The target is a DUF4406 domain-containing protein from metagenomes.

Target sequence: MRVIYIAGKYRDTTSIDKLNNINHHTRVAYKLLLEGWAVFSPIMNTAHFDDLSQEIIMSNDLEILSRCDAIYVLNNWEDSRGAKMELAVARKLKMEIYYEENIKQAKMLKGGER

Starting nanobody binder, numbered sequentially along its chain: QVQLQESGGGLEQAGDSLRLSCAASGLTFSNGAMGWFRQAPGKEREFVAYIEFSDGSTYYTNSVKGRFTISRDNAKNTVYLQMNSLKPEDTAVYYCARMLWNGRLTGAELYWYWGQGTQVTVSS

In silico complex, binder last:
Amino acid sequence: MRVIYIAGKYRDTTSIDKLNNINHHTRVAYKLLLEGWAVFSPIMNTAHFDDLSQEIIMSNDLEILSRCDAIYVLNNWEDSRGAKMELAVARKLKMEIYYEENIKQAKMLKGGER
Amino acid sequence: QVQLQESGGGLEQAGDSLRLSCAASGLTFSNGAMGWFRQAPGKEREFVAYIEFSDGSTYYTNSVKGRFTISRDNAKNTVYLQMNSLKPEDTAVYYCARMLWNGRLTGAELYWYWGQGTQVTVSS
């Protein structure tokens, strides 16, 4: 069974946006489990450790990433310093890279029906 | 909170020596790595030297091998770059940088923390 690492935005300016980011990781993790992956989400792993420094969390996450077979990059990754670092490391390690599809443009065209 | 502070830059003549220091606060030298980069005017930032803290392994870009030595003092949380046999082409702003993972990687995008830089100028 191959292991996939989810990279995407976690930290945000409001607690609601942070919760939305956690839920995004959760939905993707669920999907990837159904597709037959072993799944690691750094967000789901360390969500309760808000008092730990970023360097401790990032060091931990990069070590685990290096032991995975693939990275799954969420479509908000460009807004996340951590996700950018994870992707850069994955490229240097020549890991298999998957990108989440961007559906943002299609959604915006239907603003009146929501 | 991690902070990196370079010091020891200055004006030197070709053939002279200079020692740069990078004081780190907010972390220990037990894991990860520290590197030195430099940027000459109008050029991209380039890798100079690297030290891995787990085993003390070092690596140098070819243009400085045999002239520059990276070292560490764990008690002072400081990394040094000893620069011997300076050449005018060594003129640049020198940055220290911190990598949070123990991989032997030299790309600037892989370094999480950066210092402000210290100017080294070598006249002929």

All structures and outcomes here are computed predictions, and none has been measured in the lab.

## Variant 1: Gly26 and Tyr111

Problem: What happens on swapping the binder's glycine 26 to alanine and tyrosine 111 to histidine?

Solution: Predicted affinity is much lower, so the starting design remains the parent sequence. Gly26, in the CDR1 loop, only grazes target Glu55, and Tyr111, in CDR3, only grazes target Met85. The variant cannot be placed reliably on the target, and such light contacts do not explain the loss.

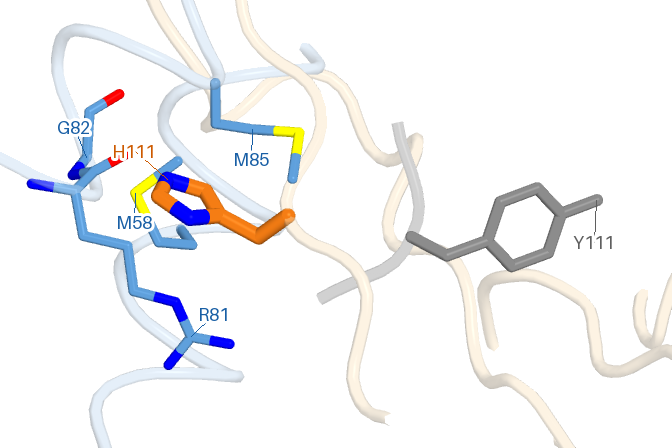
Tyrosine 111 to histidine on the parent's pose, with the old side chain gray, the new one orange, and target Met58, Arg81 and Met85 blue. Dashes in these pictures mark polar contacts in a single prediction; the text goes by what most predictions agree on, which may be fewer bonds.

## Variant 2: Leu100 and Trp101

Problem: How does CDR3 respond to swapping leucine 100 to histidine and tryptophan 101 to tyrosine?

Solution: The pair is computed to be unfavorable and is dropped. In the parent, Leu100 rests against target Glu55 and Met58, while Trp101 covers target Leu62, Val89 and Leu93 and hydrogen bonds to Glu63. The variant's binding mode is uncertain, but more polar side chains may suit this largely greasy surface poorly.

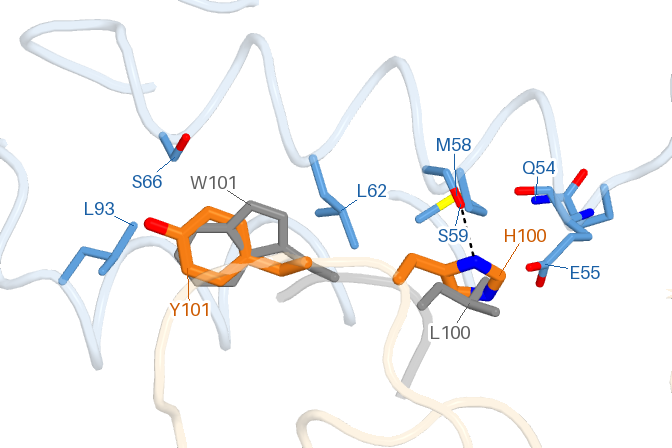
Leucine 100 to histidine and tryptophan 101 to tyrosine, near target Glu55, Met58, Leu62 and Leu93.

## Variant 3: Trp101 and Tyr111

Problem: What about swapping the binder's tryptophan 101 to phenylalanine and tyrosine 111 to methionine?

Solution: Predicted affinity is far lower, and the parent stays. Phenylalanine lacks both tryptophan's reach and the ring NH that can bond to target Glu63. That could matter, though with two swaps and no dependable structure the cause is open.

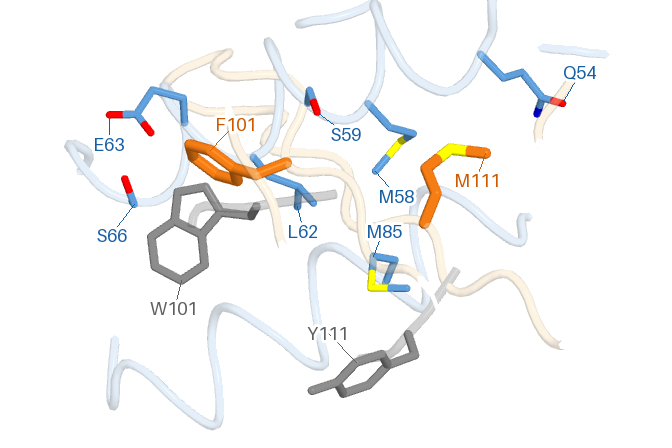
Tryptophan 101 to phenylalanine and tyrosine 111 to methionine on the parent's pose, with target Leu62, Glu63 and Met85.

## Variant 4: Leu100 and Leu110

Problem: What follows from swapping leucine 100 to asparagine and leucine 110 to valine in CDR3?

Solution: This is computed to be strongly unfavorable, and neither swap is kept. The parent's Leu100 lies against target Met58, and its Leu110 against target Ala88, Val89 and Lys92. No clear binding mode emerges, perhaps because both swaps remove nonpolar surface.

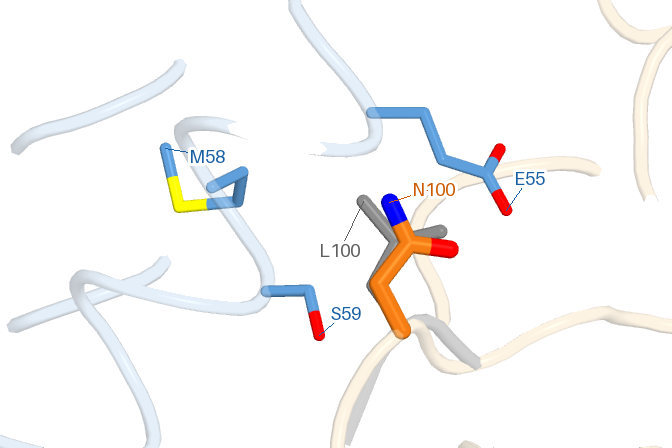
Leucine 100 to asparagine beside target Glu55, Met58 and Ser59.

## Variant 5: Leu110 and Tyr113

Problem: How does the binder fare on swapping leucine 110 to phenylalanine and tyrosine 113 to aspartate?

Solution: Predicted affinity is about the same, and the parent is retained. Phe110 meets the same target residues as leucine, suggesting room for a ring. Asp113 puts a negative charge near target Glu55, a likely cost that may be offset as binder Arg98 and Trp112 gain contact with target Glu55 and Gln54, respectively.

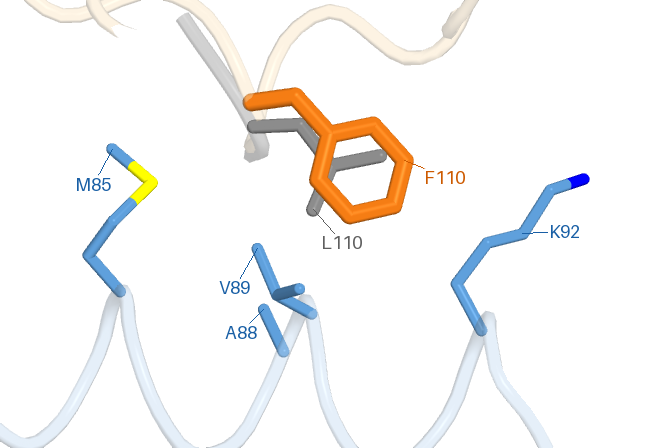
Leucine 110 to phenylalanine among target Ala88, Val89 and Lys92.

## Variant 6: Phe29 and Phe53

Problem: What comes of swapping phenylalanine 29 to threonine in CDR1 and phenylalanine 53 to serine in CDR2?

Solution: Predicted affinity is higher, and this becomes the parent sequence. Neither phenylalanine has a stable target contact, nor does the new serine. Thr29, however, settles against target Glu55 with a backbone hydrogen bond, and neighboring Thr28 gains hydrogen bonds to target Ser53 and Glu55. The gain plausibly comes from CDR1, though the swaps are not tested separately.

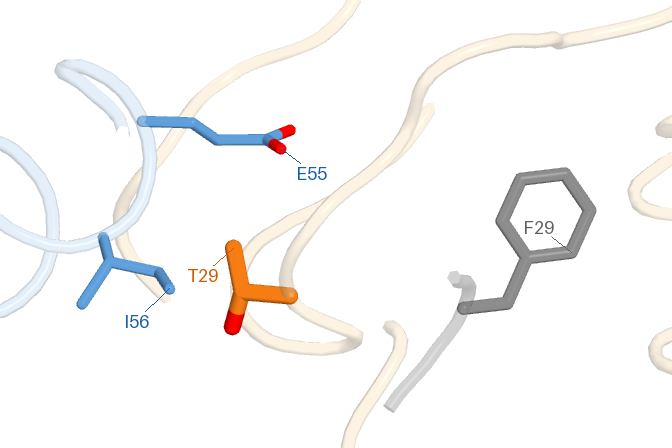
Phenylalanine 29 to threonine near target Glu55 and Ile56, with the old binder laid onto the new pose.

## Variant 7: Thr28 and Glu109

Problem: What is the effect of swapping the binder's threonine 28 to valine and glutamate 109 to tryptophan?

Solution: The pair is computed to be highly unfavorable and is discarded. Valine resembles threonine in shape but has no hydroxyl to offer target Ser53 and Glu55. Tryptophan adds bulk where Glu109 merely brushes target Met85, Ala88 and Lys92. Either could be why the variant finds no convincing placement.

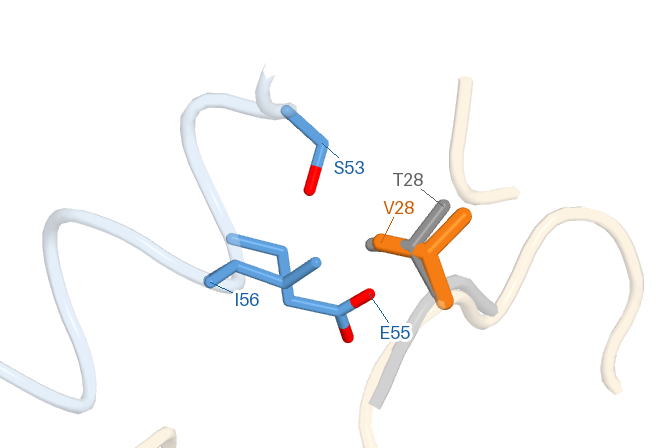
Threonine 28 to valine on the parent's pose, with target Ser53, Glu55 and Ile56.

## Variant 8: Met99 and Arg104

Problem: What happens on swapping methionine 99 to serine and arginine 104 to aspartate in CDR3?

Solution: Predicted affinity is much higher, and both swaps join the parent sequence. Arg104 has no lasting partner, whereas Asp104 forms a salt bridge with target Lys92. Binder Trp101 also reaches that lysine and moves its hydrogen bond from target Glu63 to Ser66, while binder Thr29 loses its backbone bond. Charge pairing is the likeliest explanation, although Ser99, which like methionine stays off the target, might affect loop shape.

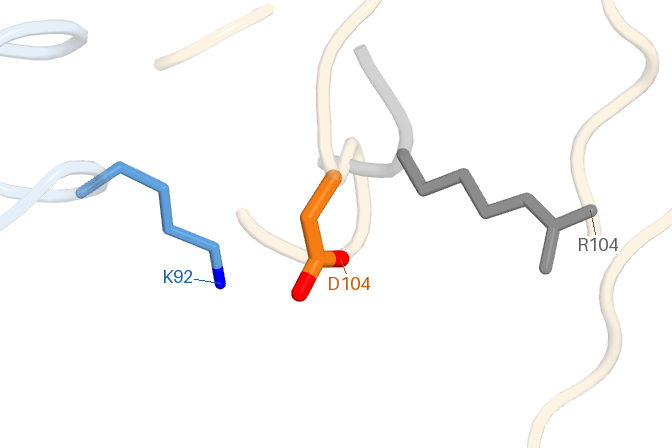
Arginine 104 to aspartate beside target Lys92.

## Variant 9: Leu27 and Trp112

Problem: How does swapping the binder's leucine 27 to tyrosine and tryptophan 112 to alanine play out?

Solution: The variant has lower predicted affinity and is set aside. Ala112 keeps the backbone hydrogen bond to target Arg81 but gives up tryptophan's packing against Met58, Arg81, Gly82 and Met85. Tyr27 adds only a glancing contact with target Glu55, probably too little to compensate.

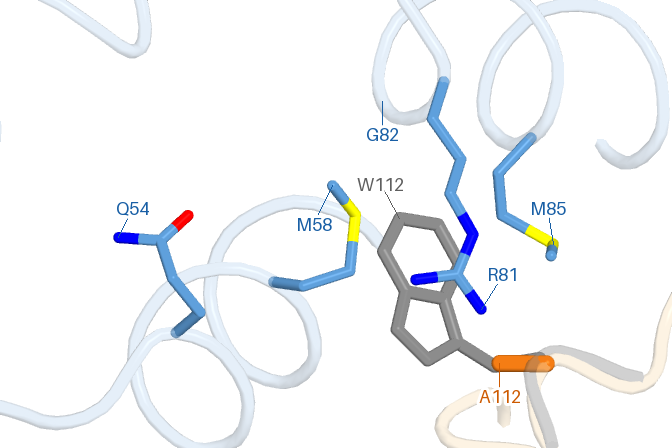
Tryptophan 112 to alanine among target Met58, Arg81, Gly82 and Met85.

## Variant 10: Leu27 and Glu109

Problem: What if the binder pairs leucine 27 to tyrosine with glutamate 109 to lysine?

Solution: The combination is computed to be unfavorable, so the parent stands. Tyr27 skims target Glu55, and Lys109 skims target Met85 and Ala88 as glutamate does. The cost may lie elsewhere: binder Thr28 loses packing with target Ser53, and binder Asn31 and Leu100 each lose a contact with target Ser59.

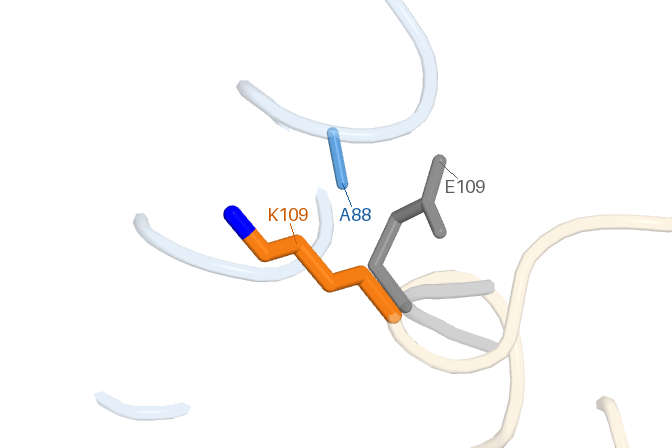
Glutamate 109 to lysine near target Ala88.

## Variant 11: Thr29 and Tyr113

Problem: What results from swapping the binder's threonine 29 to valine and tyrosine 113 to serine?

Solution: Predicted affinity is lower, and the swaps are dropped. Both original residues lean on target Glu55. Ser113 hydrogen bonds to it, but Val29 loses touch, and binder Thr28 loses hydrogen bonds to target Ser53 and Glu55. A loosened CDR1 may outweigh the new bond.

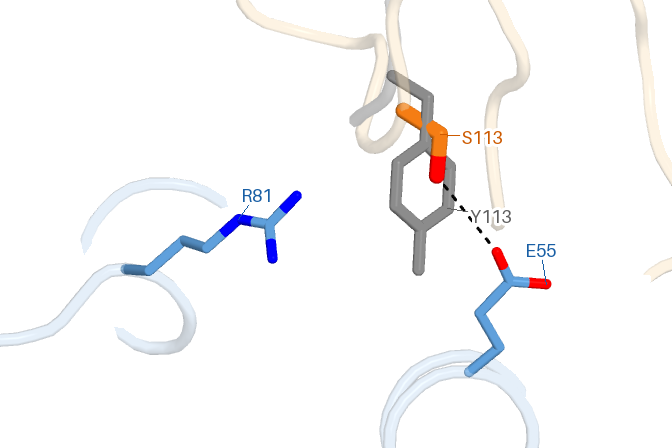
Tyrosine 113 to serine with target Glu55 and Arg81.

## Variant 12: Asn31 and Arg98

Problem: What does swapping asparagine 31 to arginine in CDR1 and arginine 98 to asparagine in CDR3 do?

Solution: Predicted affinity is essentially unchanged, and the parent carries on. Arg31 trades a hydrogen bond with target Ser59 for packing against it, and binder Val2 slips off target Glu55. Position 98 has no persistent contact either way. The bond from Asn31 appears dispensable.

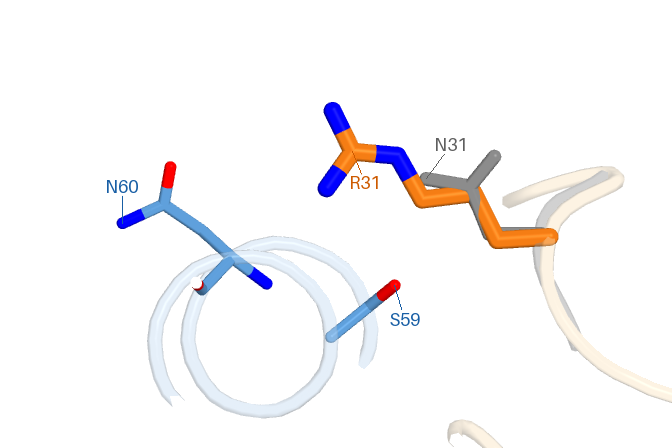
Asparagine 31 to arginine beside target Ser59 and Asn60.

## Variant 13: Glu109 and Tyr111

Problem: How does CDR3 take to swapping glutamate 109 to serine and tyrosine 111 to aspartate?

Solution: These swaps are computed to be very unfavorable and are left behind. Both parent residues touch the target only lightly, around Met85, and the variant has no reliable placement. The contacts do not explain this, though Tyr111 might support the loop's conformation.

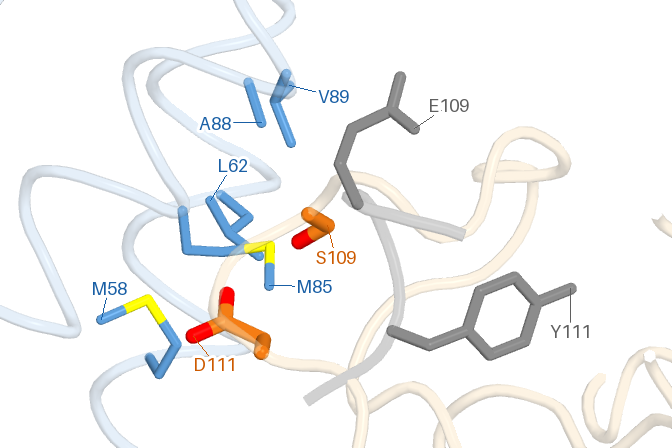
Glutamate 109 to serine and tyrosine 111 to aspartate on the parent's pose, near target Met85, Ala88 and Val89.

## Variant 14: Thr29 and Glu109

Problem: What about swapping the binder's threonine 29 to arginine and glutamate 109 to phenylalanine?

Solution: Much lower predicted affinity leaves the parent in place. Arg29 lies against target Glu55 and Ile56 without forming a salt bridge, and Phe109 stays as peripheral as glutamate. Binder Thr28 parts from target Ser53, and binder Val2 from target Glu55, so the long arginine may displace its neighbors.

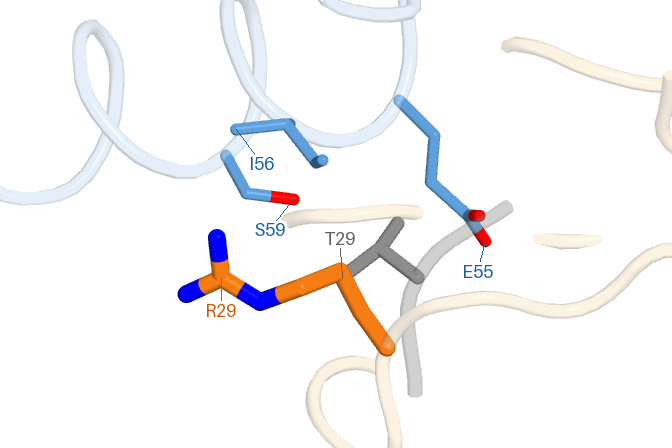
Threonine 29 to arginine with target Glu55, Ile56 and Ser59.

## Variant 15: Leu100 and Tyr111

Problem: What follows from swapping leucine 100 to phenylalanine and tyrosine 111 to arginine in CDR3?

Solution: The result is computed to be strongly unfavorable and is not kept. Leu100 fits against target Glu55, Met58 and Ser59, where a ring may be too bulky, and Arg111 would bring charge near target Met85. Without a trustworthy structure for the variant, both ideas remain tentative.

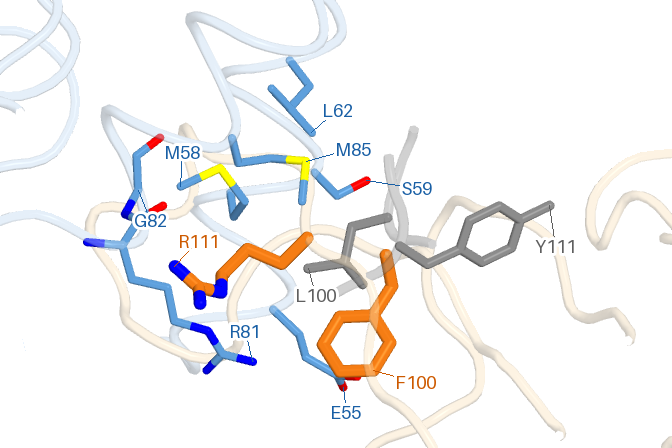
Leucine 100 to phenylalanine and tyrosine 111 to arginine on the parent's pose, with target Glu55, Met58, Ser59 and Met85.

## Variant 16: Leu27 and Thr29

Problem: How does CDR1 respond to swapping leucine 27 to phenylalanine and threonine 29 to isoleucine?

Solution: Predicted affinity is lower, so the parent remains. Phe27 gains only a faint contact with target Glu55, while Ile29 loses threonine's hold on it. Binder Thr28 again loses its bond to target Ser53, as with valine or arginine at 29, suggesting that Thr29 helps position it.

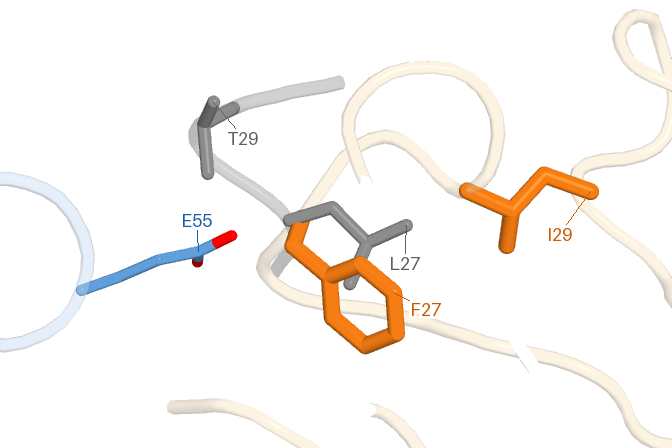
Leucine 27 to phenylalanine and threonine 29 to isoleucine near target Glu55, with the old binder laid onto the new pose.

## Variant 17: Ser54 and Leu105

Problem: What comes of swapping serine 54 to arginine in CDR2 and leucine 105 to asparagine in CDR3?

Solution: The pair is computed to be favorable and enters the parent sequence. Neither position holds a stable target contact in the previous parent or the variant, and binder Asn31 loses its hydrogen bond to target Ser59. The contacts therefore leave the gain unexplained.

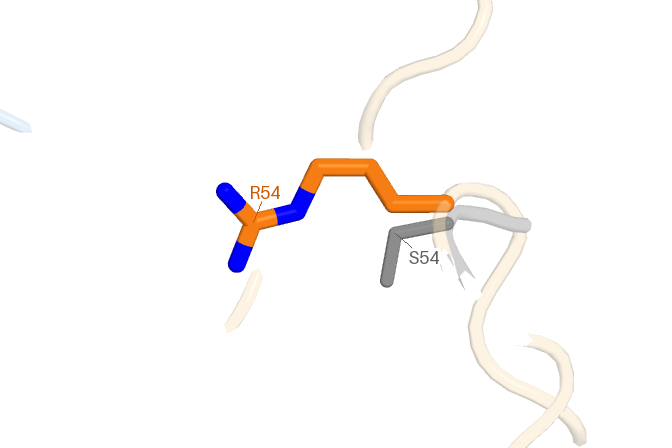
Serine 54 to arginine, with no target residue close enough to draw.

## Variant 18: Trp101 and Asp104

Problem: What happens on swapping the binder's tryptophan 101 to leucine and aspartate 104 to tryptophan?

Solution: Predicted affinity is far lower, and both swaps are rejected. Leu101 still meets target Leu62 and Val89 but loses Lys92, Leu93 and the bond to Ser66. Trp104 touches target Lys92 but cannot pair with its charge. Binder Leu100 and Tyr113 also lose hydrogen bonds, and new bonds from binder Thr28 and Arg98 to target Glu55 apparently cannot compensate.

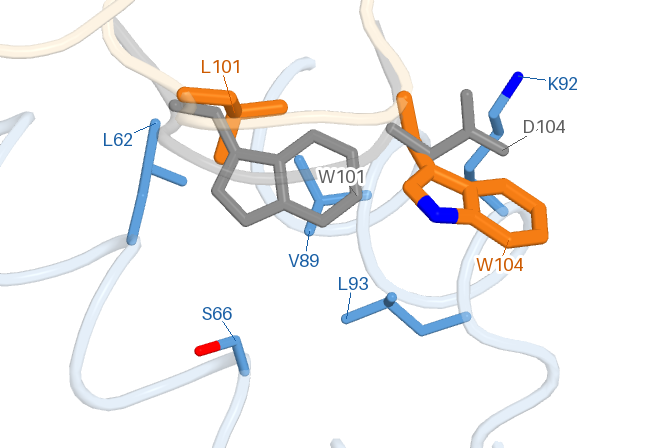
Tryptophan 101 to leucine and aspartate 104 to tryptophan among target Leu62, Ser66, Val89, Lys92 and Leu93.

## What this target wants

The best design is variant 17, which also carries the swaps from variants 6 and 8 and has much higher predicted affinity than the start.

Final sequence: QVQLQESGGGLEQAGDSLRLSCAASGLTTSNGAMGWFRQAPGKEREFVAYIESRDGSTYYTNSVKGRFTISRDNAKNTVYLQMNSLKPEDTAVYYCARSLWNGDNTGAELYWYWGQGTQVTVSS

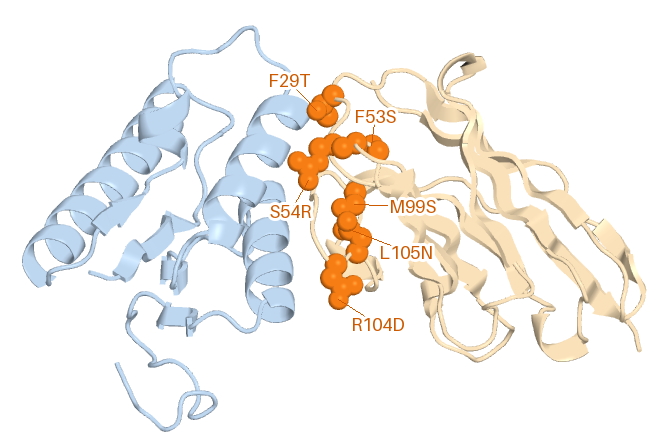
The final complex, with the target pale blue, the binder pale orange and side chains that differ from the start as orange spheres.

The predictions favor a hydrophobic CDR3 spread across the target's helices. Binder Leu100 sits on target Met58, Trp101 on target Leu62, Val89 and Leu93, and Trp112 on target Met58, Arg81, Gly82 and Met85. Binder position 110 covers target Ala88 and Val89 with leucine, or apparently phenylalanine.

Around this core, they favor matched polar groups: an aspartate at binder 104 for target Lys92, and threonines at binder 28 and 29 for the target's Ser53 and Glu55 patch. Binder Arg54 and Asn105 are favored together, for reasons the contacts do not reveal.

They disfavor smaller side chains in place of either interface tryptophan, polar or aromatic replacements for binder Leu100, and disturbing those two threonines. Every variant that alters binder Glu109 or Tyr111 also has lower predicted affinity, so a light contact is no guarantee that a position is free to change. Because all swaps come in pairs, each of these single-position preferences remains an inference.